Mutating a minibinder against Planctomycetia PaaZ

The target was the bifunctional protein PaaZ from Planctomycetia, or possibly one domain of it. The site was a face formed mostly by beta strands, with loops around the edges, and the binder was a helical miniprotein of 94 residues. All structures and outcomes here came from computation, and nothing was measured.

Target sequence: MDSPLFYEDIAVGQSWTSPRRTVTEADVVNFATMTGDFNPLHVDYDYAAKTPYRQPIAHGLLGLSWVAGLGSYFPNVNTVAFTAVRNWEFVRPLFFGDTVFVETTCLEKTPAGRRNGKVIWQRHLVNQSQHVVQQGSFETLVSMKNAVRKPKFHSEQESRPSIYANEQSDGFGREDHDR

Starting binder sequence: SNVERFNKASSLISKILKSDEAIEKMAKRLIEGEKNGEDPKDVIKEFLDEYVPKKSEDPNDEEYAAEIKKLLDELPEKYAKVLAAIIAKRPEGN

Structure prediction before any mutation:
């Protein structure tokens, strides 16, 4: 694997496409078992045949889990923390046999302390017909290659800057009381 | 928030552009507009004004188009450029 990107290596508007993966019944059964979600829409063919879908569909959250997984190396980034999923929408059903991939675009970058930056990623789960199946944003904290320093002479009496997530090199960002 | 407005605009565009042909047409128009120095907000609005009355069968699409225009007016230019880039890239999957 190539070296992971730092915050500075990422440009707003830059994009990546993940490898493809075909949705299988085994994936859905494994997800149902792992999560306890045995809703008949996902696992009961007789039930599903009577719905508008006319067949079982994969769990929405399975699709979202693949966005995170398939997208984890596209881009390959020095991620300190995965801090939010924002405005996530399940646009279309995922059927068994569909092939999906993840399109990721850097939407926003903001420094978050001296060692990290917050990145908002627009992410789409796309099927073999080029239709968006799911979409929304991921928020992550990404390591900087070079520390950003605040001016000491001009800021000694200023109120603190906006809240930022984490300055620790080996810790996760939010909510952690320790690394 | 601008991320919220971005996601809503993106979602509504996806609801209007249901066919590969519609997506490809908007993508081509955005690519052309970029080459000509056109504002991507204006390109998207112009496309929707032409497409929805002529091609859409969904009565909701006029409401969606109006809301997209409002959201685009509220978005900073940098977000509109990202939105345009995403749309323009989608036909590259072939």
């Amino acid at each position: 694997m190539d070296s992971p990107l730092f915050y500075e290596d990422i440009a707003v508007g830059q994009s990546w496409t993940s490898p493809r993966r075909t949705v299988t019944e085994a994936d859905v059964v494994n997800f149902a078992t792992m999560t306890g979600d045995f809703n008949p829409l996902h696992v009961d063919y007789d039930y599903a045949a009577k719905t508008p879908y006319r067949q079982p569909i994969a769990h929405g959250l399975l699709g979202l889990s693949w966005v995170a997984g398939l997208g984890s190396y596209f881009p390959n980034v020095n991620t300190v923390a995965f801090t939010a999923v924002r405005n996530w929408e399940f646009v279309r059903p995922l059927f068994f046999g569909d092939t999906v991939f993840v399109e990721t675009t850097c939407l926003e970058k903001t420094p978050a302390g001296r060692r990290n930056g917050k990145v908002i990623w627009q992410r789409h789960l796309v099927n073999q017909s080029q239709h968006v199946v799911q979409q929304g944003s991921f928020e992550t904290l990404v390591s900087m290659k070079n520390a950003v320093r605040k001016p000491k002479f001009h800021s000694e009496q200023e109120s603190r800057p906006s809240i930022y997530a984490n300055e620790q090199s080996d810790g996760f960002g939010r909510e952690d009381h320790d690394r | 928030s601008n991320v919220e407005r971005f996601n809503k605009a993106s979602s509504l565009i996806s609801k209007i552009l249901k066919s590969d042909e519609a997506i490809e047409k908007m993508a081509k128009r955005l690519i052309e507009g970029e080459k000509n120095g056109e504002d991507p907000k204006d390109v998207i609005k112009e496309f929707l004004d032409e497409y929805v009355p002529k091609k859409s069968e969904d009565p909701n699409d006029e409401e969606y188009a109006a809301e997209i225009k409002k959201l685009l007016d509220e978005l900073p230019e940098k977000y509109a450029k990202v939105l345009a880039a995403i749309i323009a890239k989608r036909p590259e999957g072939n």

The starting model met the target with two helices. On the binder's first helix, Val3 and Phe6 lay against target Leu107, while Asn7, Ser10, Ser11 and Lys15 made polar contacts. From its fifth helix, Tyr79 and Val82 also reached Leu107, Ile86 rested on target Thr105 and Gln122, and Lys89 hydrogen bonded to target Ser15. Each design was made from the current lead, initially this starting binder, and compared with it.

The first design combined Val82→Ser and Arg90→Glu, and predicted affinity fell steeply. Binder Val82 had given target Leu107 a nonpolar partner, whereas Arg90, on the same helix, had only grazed target Glu103, Gln130 and Val132. The variant could not be placed with confidence. Losing the nonpolar contact or putting an acid near Glu103 could each have hurt, and this design could not separate them.

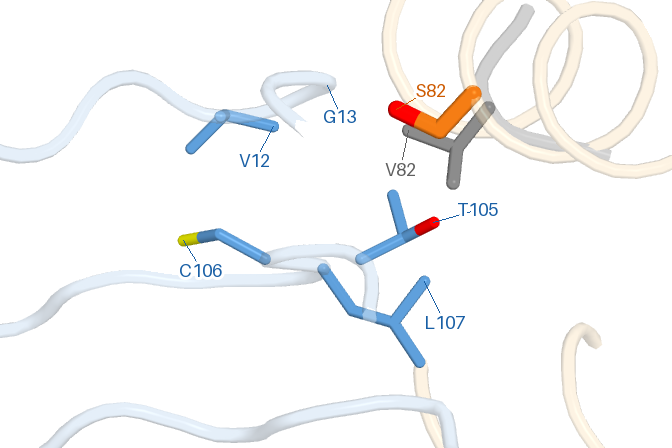
Val82→Ser near target Thr105, Cys106 and Leu107, with the old side chain in gray, the new one in orange and target residues in blue. Dashes in these pictures mark polar contacts in a single prediction; the text goes by what most predictions agree on, which may be fewer bonds.

Scoring of Asp20→Phe with Lys89→Ser placed that design far below the current lead. Asp20, in the binder's second helix, had skimmed target Ser129, Gln130 and His131, and the phenylalanine settled against Gln130. Ser89 lost the lysine's hydrogen bond to target Ser15 and found no lasting replacement. Serine's short reach was a plausible cause, though an aromatic ring beside a polar loop may also have been a poor fit.

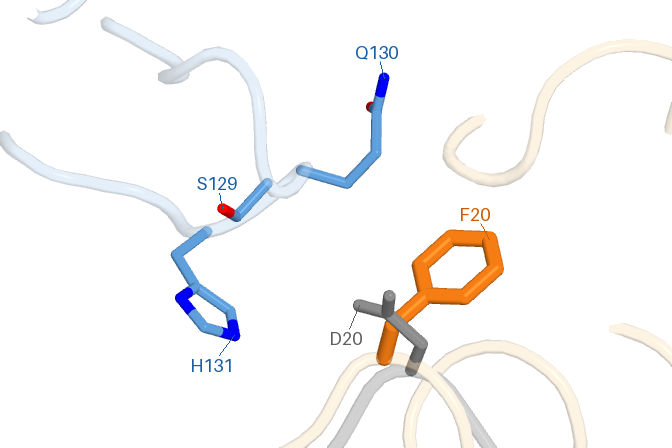
Asp20→Phe beside target Ser129, Gln130 and His131.

The variant with Val82→Ser alone was predicted to be a much weaker binder than the current lead. Again no reliable pose emerged, so this mutation was damaging without any help from Arg90→Glu. Valine's branched hydrocarbon suits the side chain of target Leu107. Serine probably covered less of it and brought a hydroxyl to a surface with no hydrogen bond to offer.

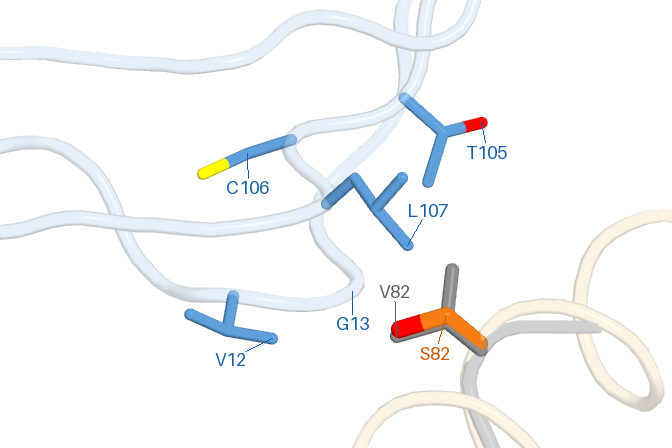
Val82→Ser, laid onto the earlier design's pose, with target Val12, Gly13, Thr105, Cys106 and Leu107.

Where Asn7→Gln and Ile86→Val were made together, computed affinity dropped sharply. Binder Asn7 had hydrogen bonded to target Gln122 and Ser137 while nestling against Asn87 and Gly136, and Ile86 had covered Thr105 and Gln122. The model gave no trustworthy arrangement for the variant. Both mutations look conservative, but one pushes an amide a carbon farther out and the other removes a carbon from a contact. Either could have spoiled a close fit.

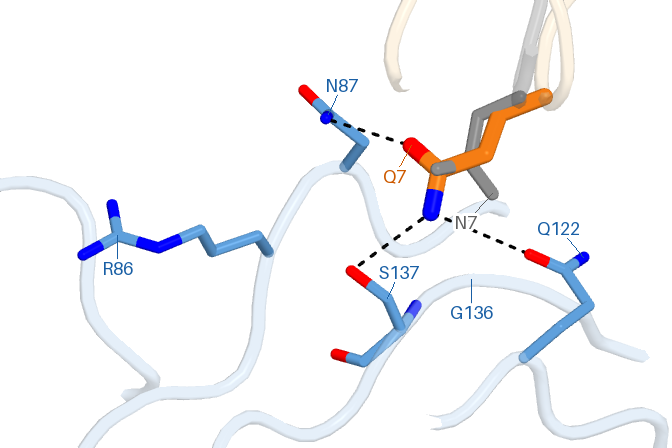
Asn7→Gln among target Arg86, Asn87, Gln122, Gly136 and Ser137.

Lys18→Arg scored about level with the current lead and was not kept. This residue sat in the loop after the binder's first helix, where lysine had only brushed target His131. The arginine variant formed a backbone hydrogen bond with that histidine. The charge was unchanged, and the extra bond at the rim apparently added little.

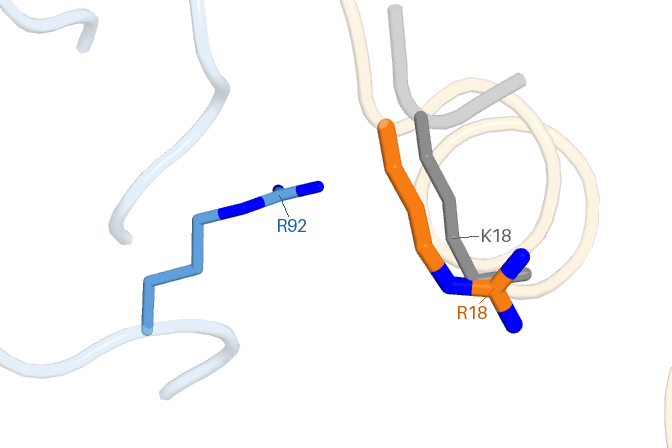
Lys18→Arg with target Arg92.

The design carrying Ile86→Asn and Gly93→Lys was a far weaker binder in the prediction. Ile86 had rested on the target's strands at Thr105 and Gln122, while Gly93, in the binder's C-terminal tail, had made only glancing contact with target Gln130. No dependable pose remained. The isoleucine's larger role made it the likelier culprit, although the pairing left that unproven.

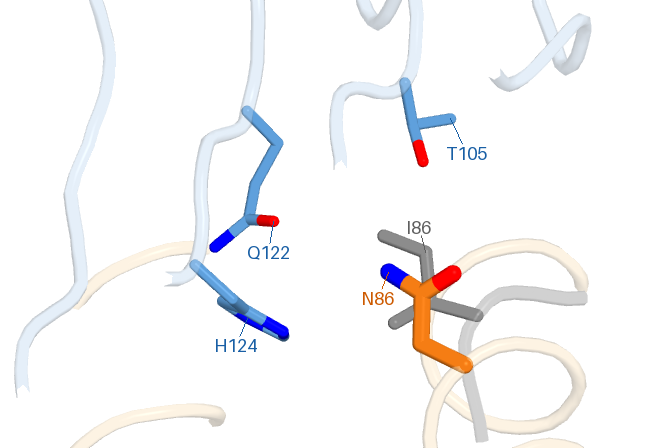
Ile86→Asn facing target Thr105, Gln122 and His124.

With Ser11→Arg and Lys25→Gln, predicted affinity declined. Binder Ser11 had hydrogen bonded to target Glu89, and the arginine lay along that glutamate and formed a salt bridge with it. However, binder Lys15 lost its own salt bridge to Glu89, so the arginine may simply have displaced an existing partner. Position 25, in the second helix, had no persistent target contact in either form, but an indirect effect from it could not be excluded.

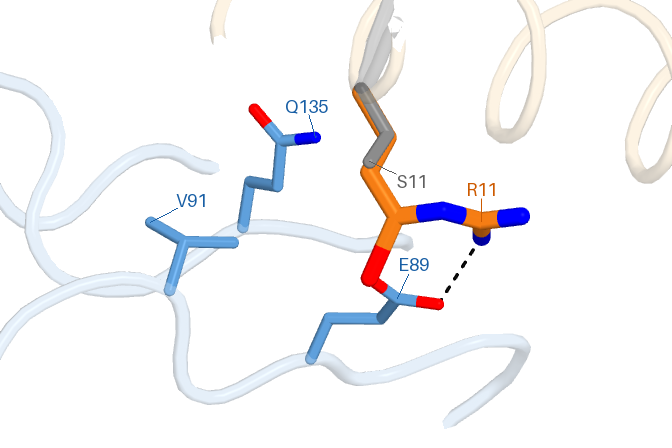
Ser11→Arg near target Glu89, Val91 and Gln135.

Scoring put Ser10→Glu above the current lead. Serine at this first-helix position had hydrogen bonded to target Gln135. The longer glutamate hydrogen bonded to Gln122 and His124 instead, while lying against His124 and Gln135. Its carboxylate can accept bonds from both an amide and a histidine ring, which probably suited this polar patch. Elsewhere, binder Asp20 gained a hydrogen bond to target His131, and Ile86 gained contact with His124. This design became the current lead, and Glu10 was carried forward.

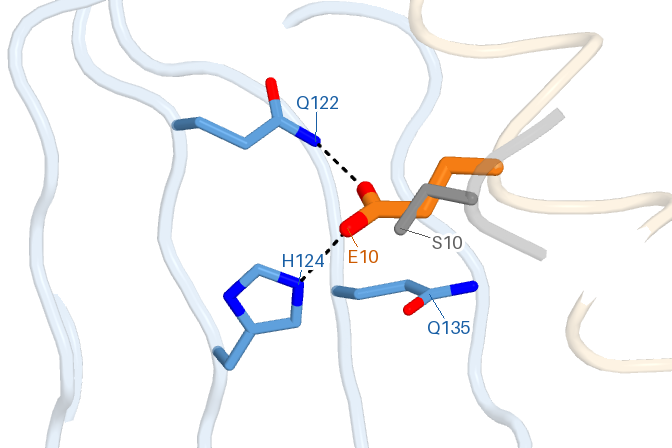
Ser10→Glu with target Gln122, His124 and Gln135.

The variant with Phe6→Met and Asp20→Ser was modelled as much weaker than the current lead. Binder Phe6 had spanned target Leu107 and Gln122, and Asp20 had held the newly acquired bond to His131. The complex could no longer be modelled with confidence. Methionine is hydrophobic but lacks a broad, rigid ring, and serine has neither the reach nor the charge of aspartate. How the damage divided between them was unknown.

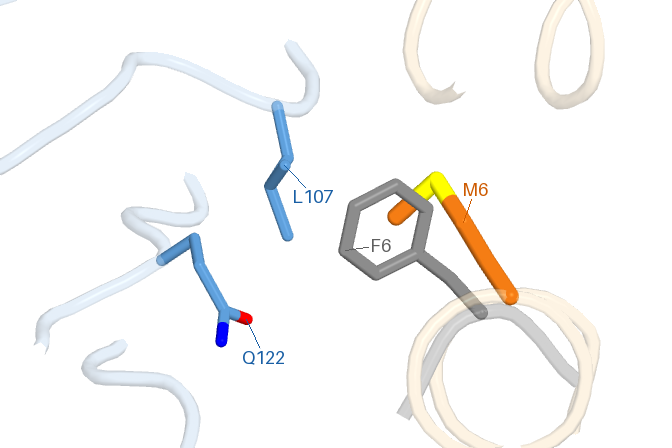
Phe6→Met against target Leu107 and Gln122.

Where Ile86→Gln was made, predicted affinity was roughly preserved. The binder's isoleucine had touched target Thr105, Gln122 and His124. Glutamine kept the His124 contact, gave up Gln122 and hydrogen bonded to Thr105, which looked like an even trade. Position 86 therefore did not strictly need a hydrophobic residue. Glutamine may have had a reach that valine and asparagine lacked, but those were tried alongside other mutations and before Glu10 was present. The current lead kept Ile86.

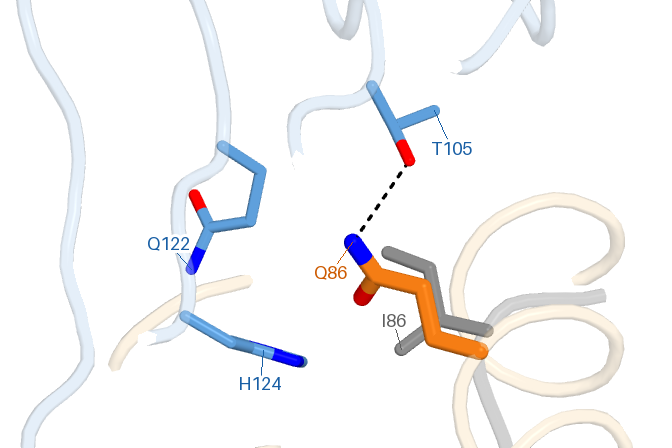
Ile86→Gln beside target Thr105, Gln122 and His124.

Lys89→Ser, this time alone, scored far below the current lead. In that lead, binder Lys89 had both hydrogen bonded to target Ser15 and formed a salt bridge with Glu103. Serine held on to nothing on the target. A long, positively charged side chain seemed necessary to span this gap, and its loss could also have accounted for the earlier result with Asp20→Phe.

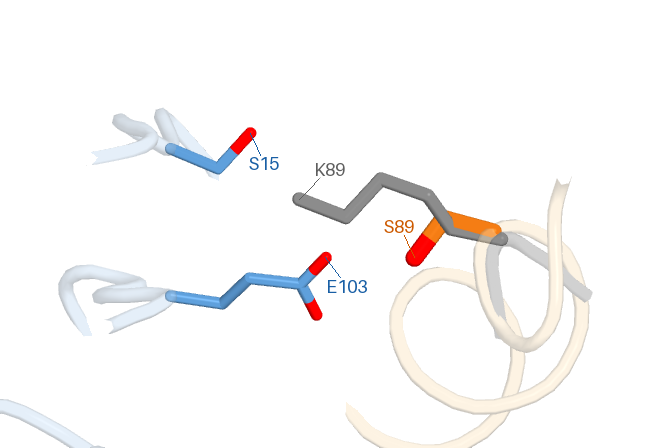
Lys89→Ser with target Ser15 and Glu103.

The Asn94→Asp variant was predicted to bind more weakly than the current lead. This was the binder's C-terminal residue, and both side chains only grazed target Gln130, so the contacts did not explain the decline. One possibility was that extra negative charge was unwelcome in the general neighborhood of target Glu103.

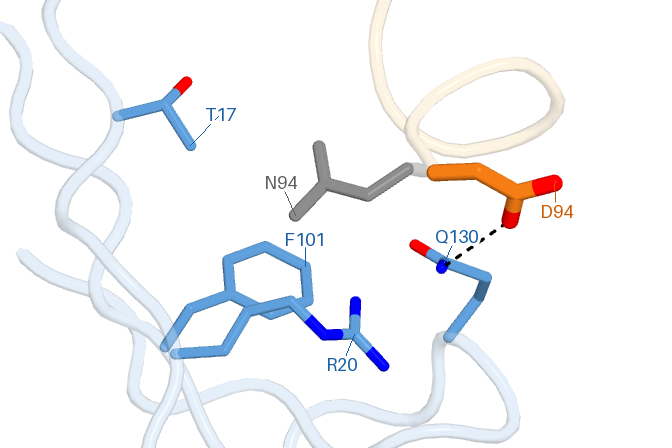
Asn94→Asp with target Thr17, Arg20, Phe101 and Gln130.

With Asn7→Val, computed affinity fell a long way. In the current lead, binder Asn7 had hydrogen bonded to target Asn87, Gln122 and Ser137. Valine is of similar size but its side chain can neither donate nor accept a hydrogen bond, and no credible pose was found. Together with the design containing Gln7, this suggested that the spot called for an amide at asparagine's length, although only the valine was tested in isolation.

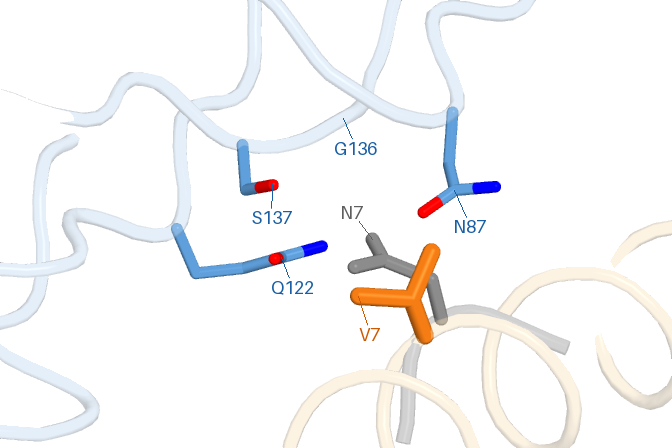
Asn7→Val among target Asn87, Gln122, Gly136 and Ser137.

Scoring of Gly93→Ala with Asn94→His placed the design above the current lead. Both original tail residues had brushed target Gln130, and neither replacement made a consistent contact, so the gain had no visible explanation at the interface. Alanine might have made the tail less floppy, but neither mutation could be credited alone. This design became the current lead with both in place.

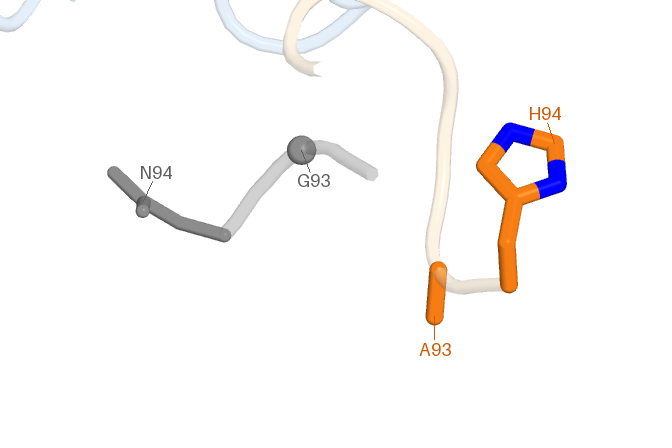
Asn94→His and Gly93→Ala, with the old binder laid onto the new pose and no target residue close enough to be drawn.

The variant combining Lys78→Glu and Ala93→Lys was a stronger predicted binder than the current lead. Position 78, in the binder's fifth helix, had no stable target contact before or after. Lys93 lightly touched target Gln130, which alanine had not, while binder Val3 lost its contact with Leu107. These small shifts did not account for the improvement or show which mutation produced it. Lysine was evidently acceptable at 93 here, adding to the suspicion that Asn86 had caused the earlier drop. Both mutations were kept.

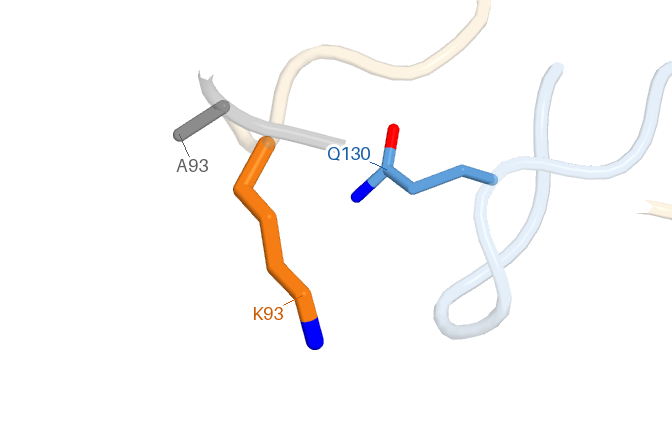
Ala93→Lys near target Gln130, with the old binder laid onto the new pose.

That design was the best overall, with a confidently modelled interface and predicted binding far better than the start. Its net changes were Ser10→Glu, Lys78→Glu, Gly93→Lys and Asn94→His. In its model, binder His94 lay against target Thr17 and Phe101, hydrogen bonded to Glu103 and made a backbone hydrogen bond with Arg20. Those contacts had not been steady when the histidine was introduced, so they deserved some caution.

Final binder sequence: SNVERFNKAESLISKILKSDEAIEKMAKRLIEGEKNGEDPKDVIKEFLDEYVPKKSEDPNDEEYAAEIKKLLDELPEEYAKVLAAIIAKRPEKH

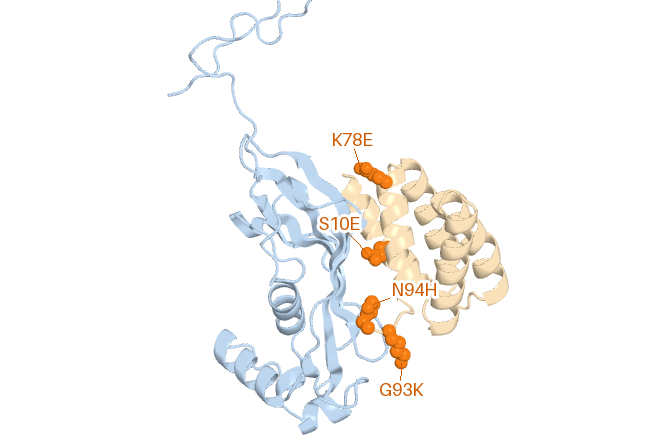
The whole final complex, with the target in pale blue, the binder in pale orange and side chains that differ from the start as orange spheres.

Overall, the predictions favored nonpolar cover for target Leu107, supplied by binder Phe6, Tyr79 and Val82, with the valine best supported by a direct test. Next to that patch they favored well-placed polar groups: Asn7 for target Gln122 and Ser137, Glu10 for Gln122 and His124, and the long, basic Lys89 for Ser15 and, in some models, Glu103. Position 86 accepted either isoleucine or glutamine over Thr105 and His124. The hydrogen bonds from binder Ser11 to target Glu89, Asp20 to His131 and Tyr79 to Glu108 persisted in the final model, though none was tested alone, and Glu78, Lys93 and His94 were favored only as parts of paired mutations.

The clearest things to avoid, by these predictions, were serine at binder positions 82 or 89, valine in place of Asn7 and, less severely, aspartate at 94. They also gave no reason to add a second positive charge at target Glu89, or to count a new contact as a gain without checking what it displaced.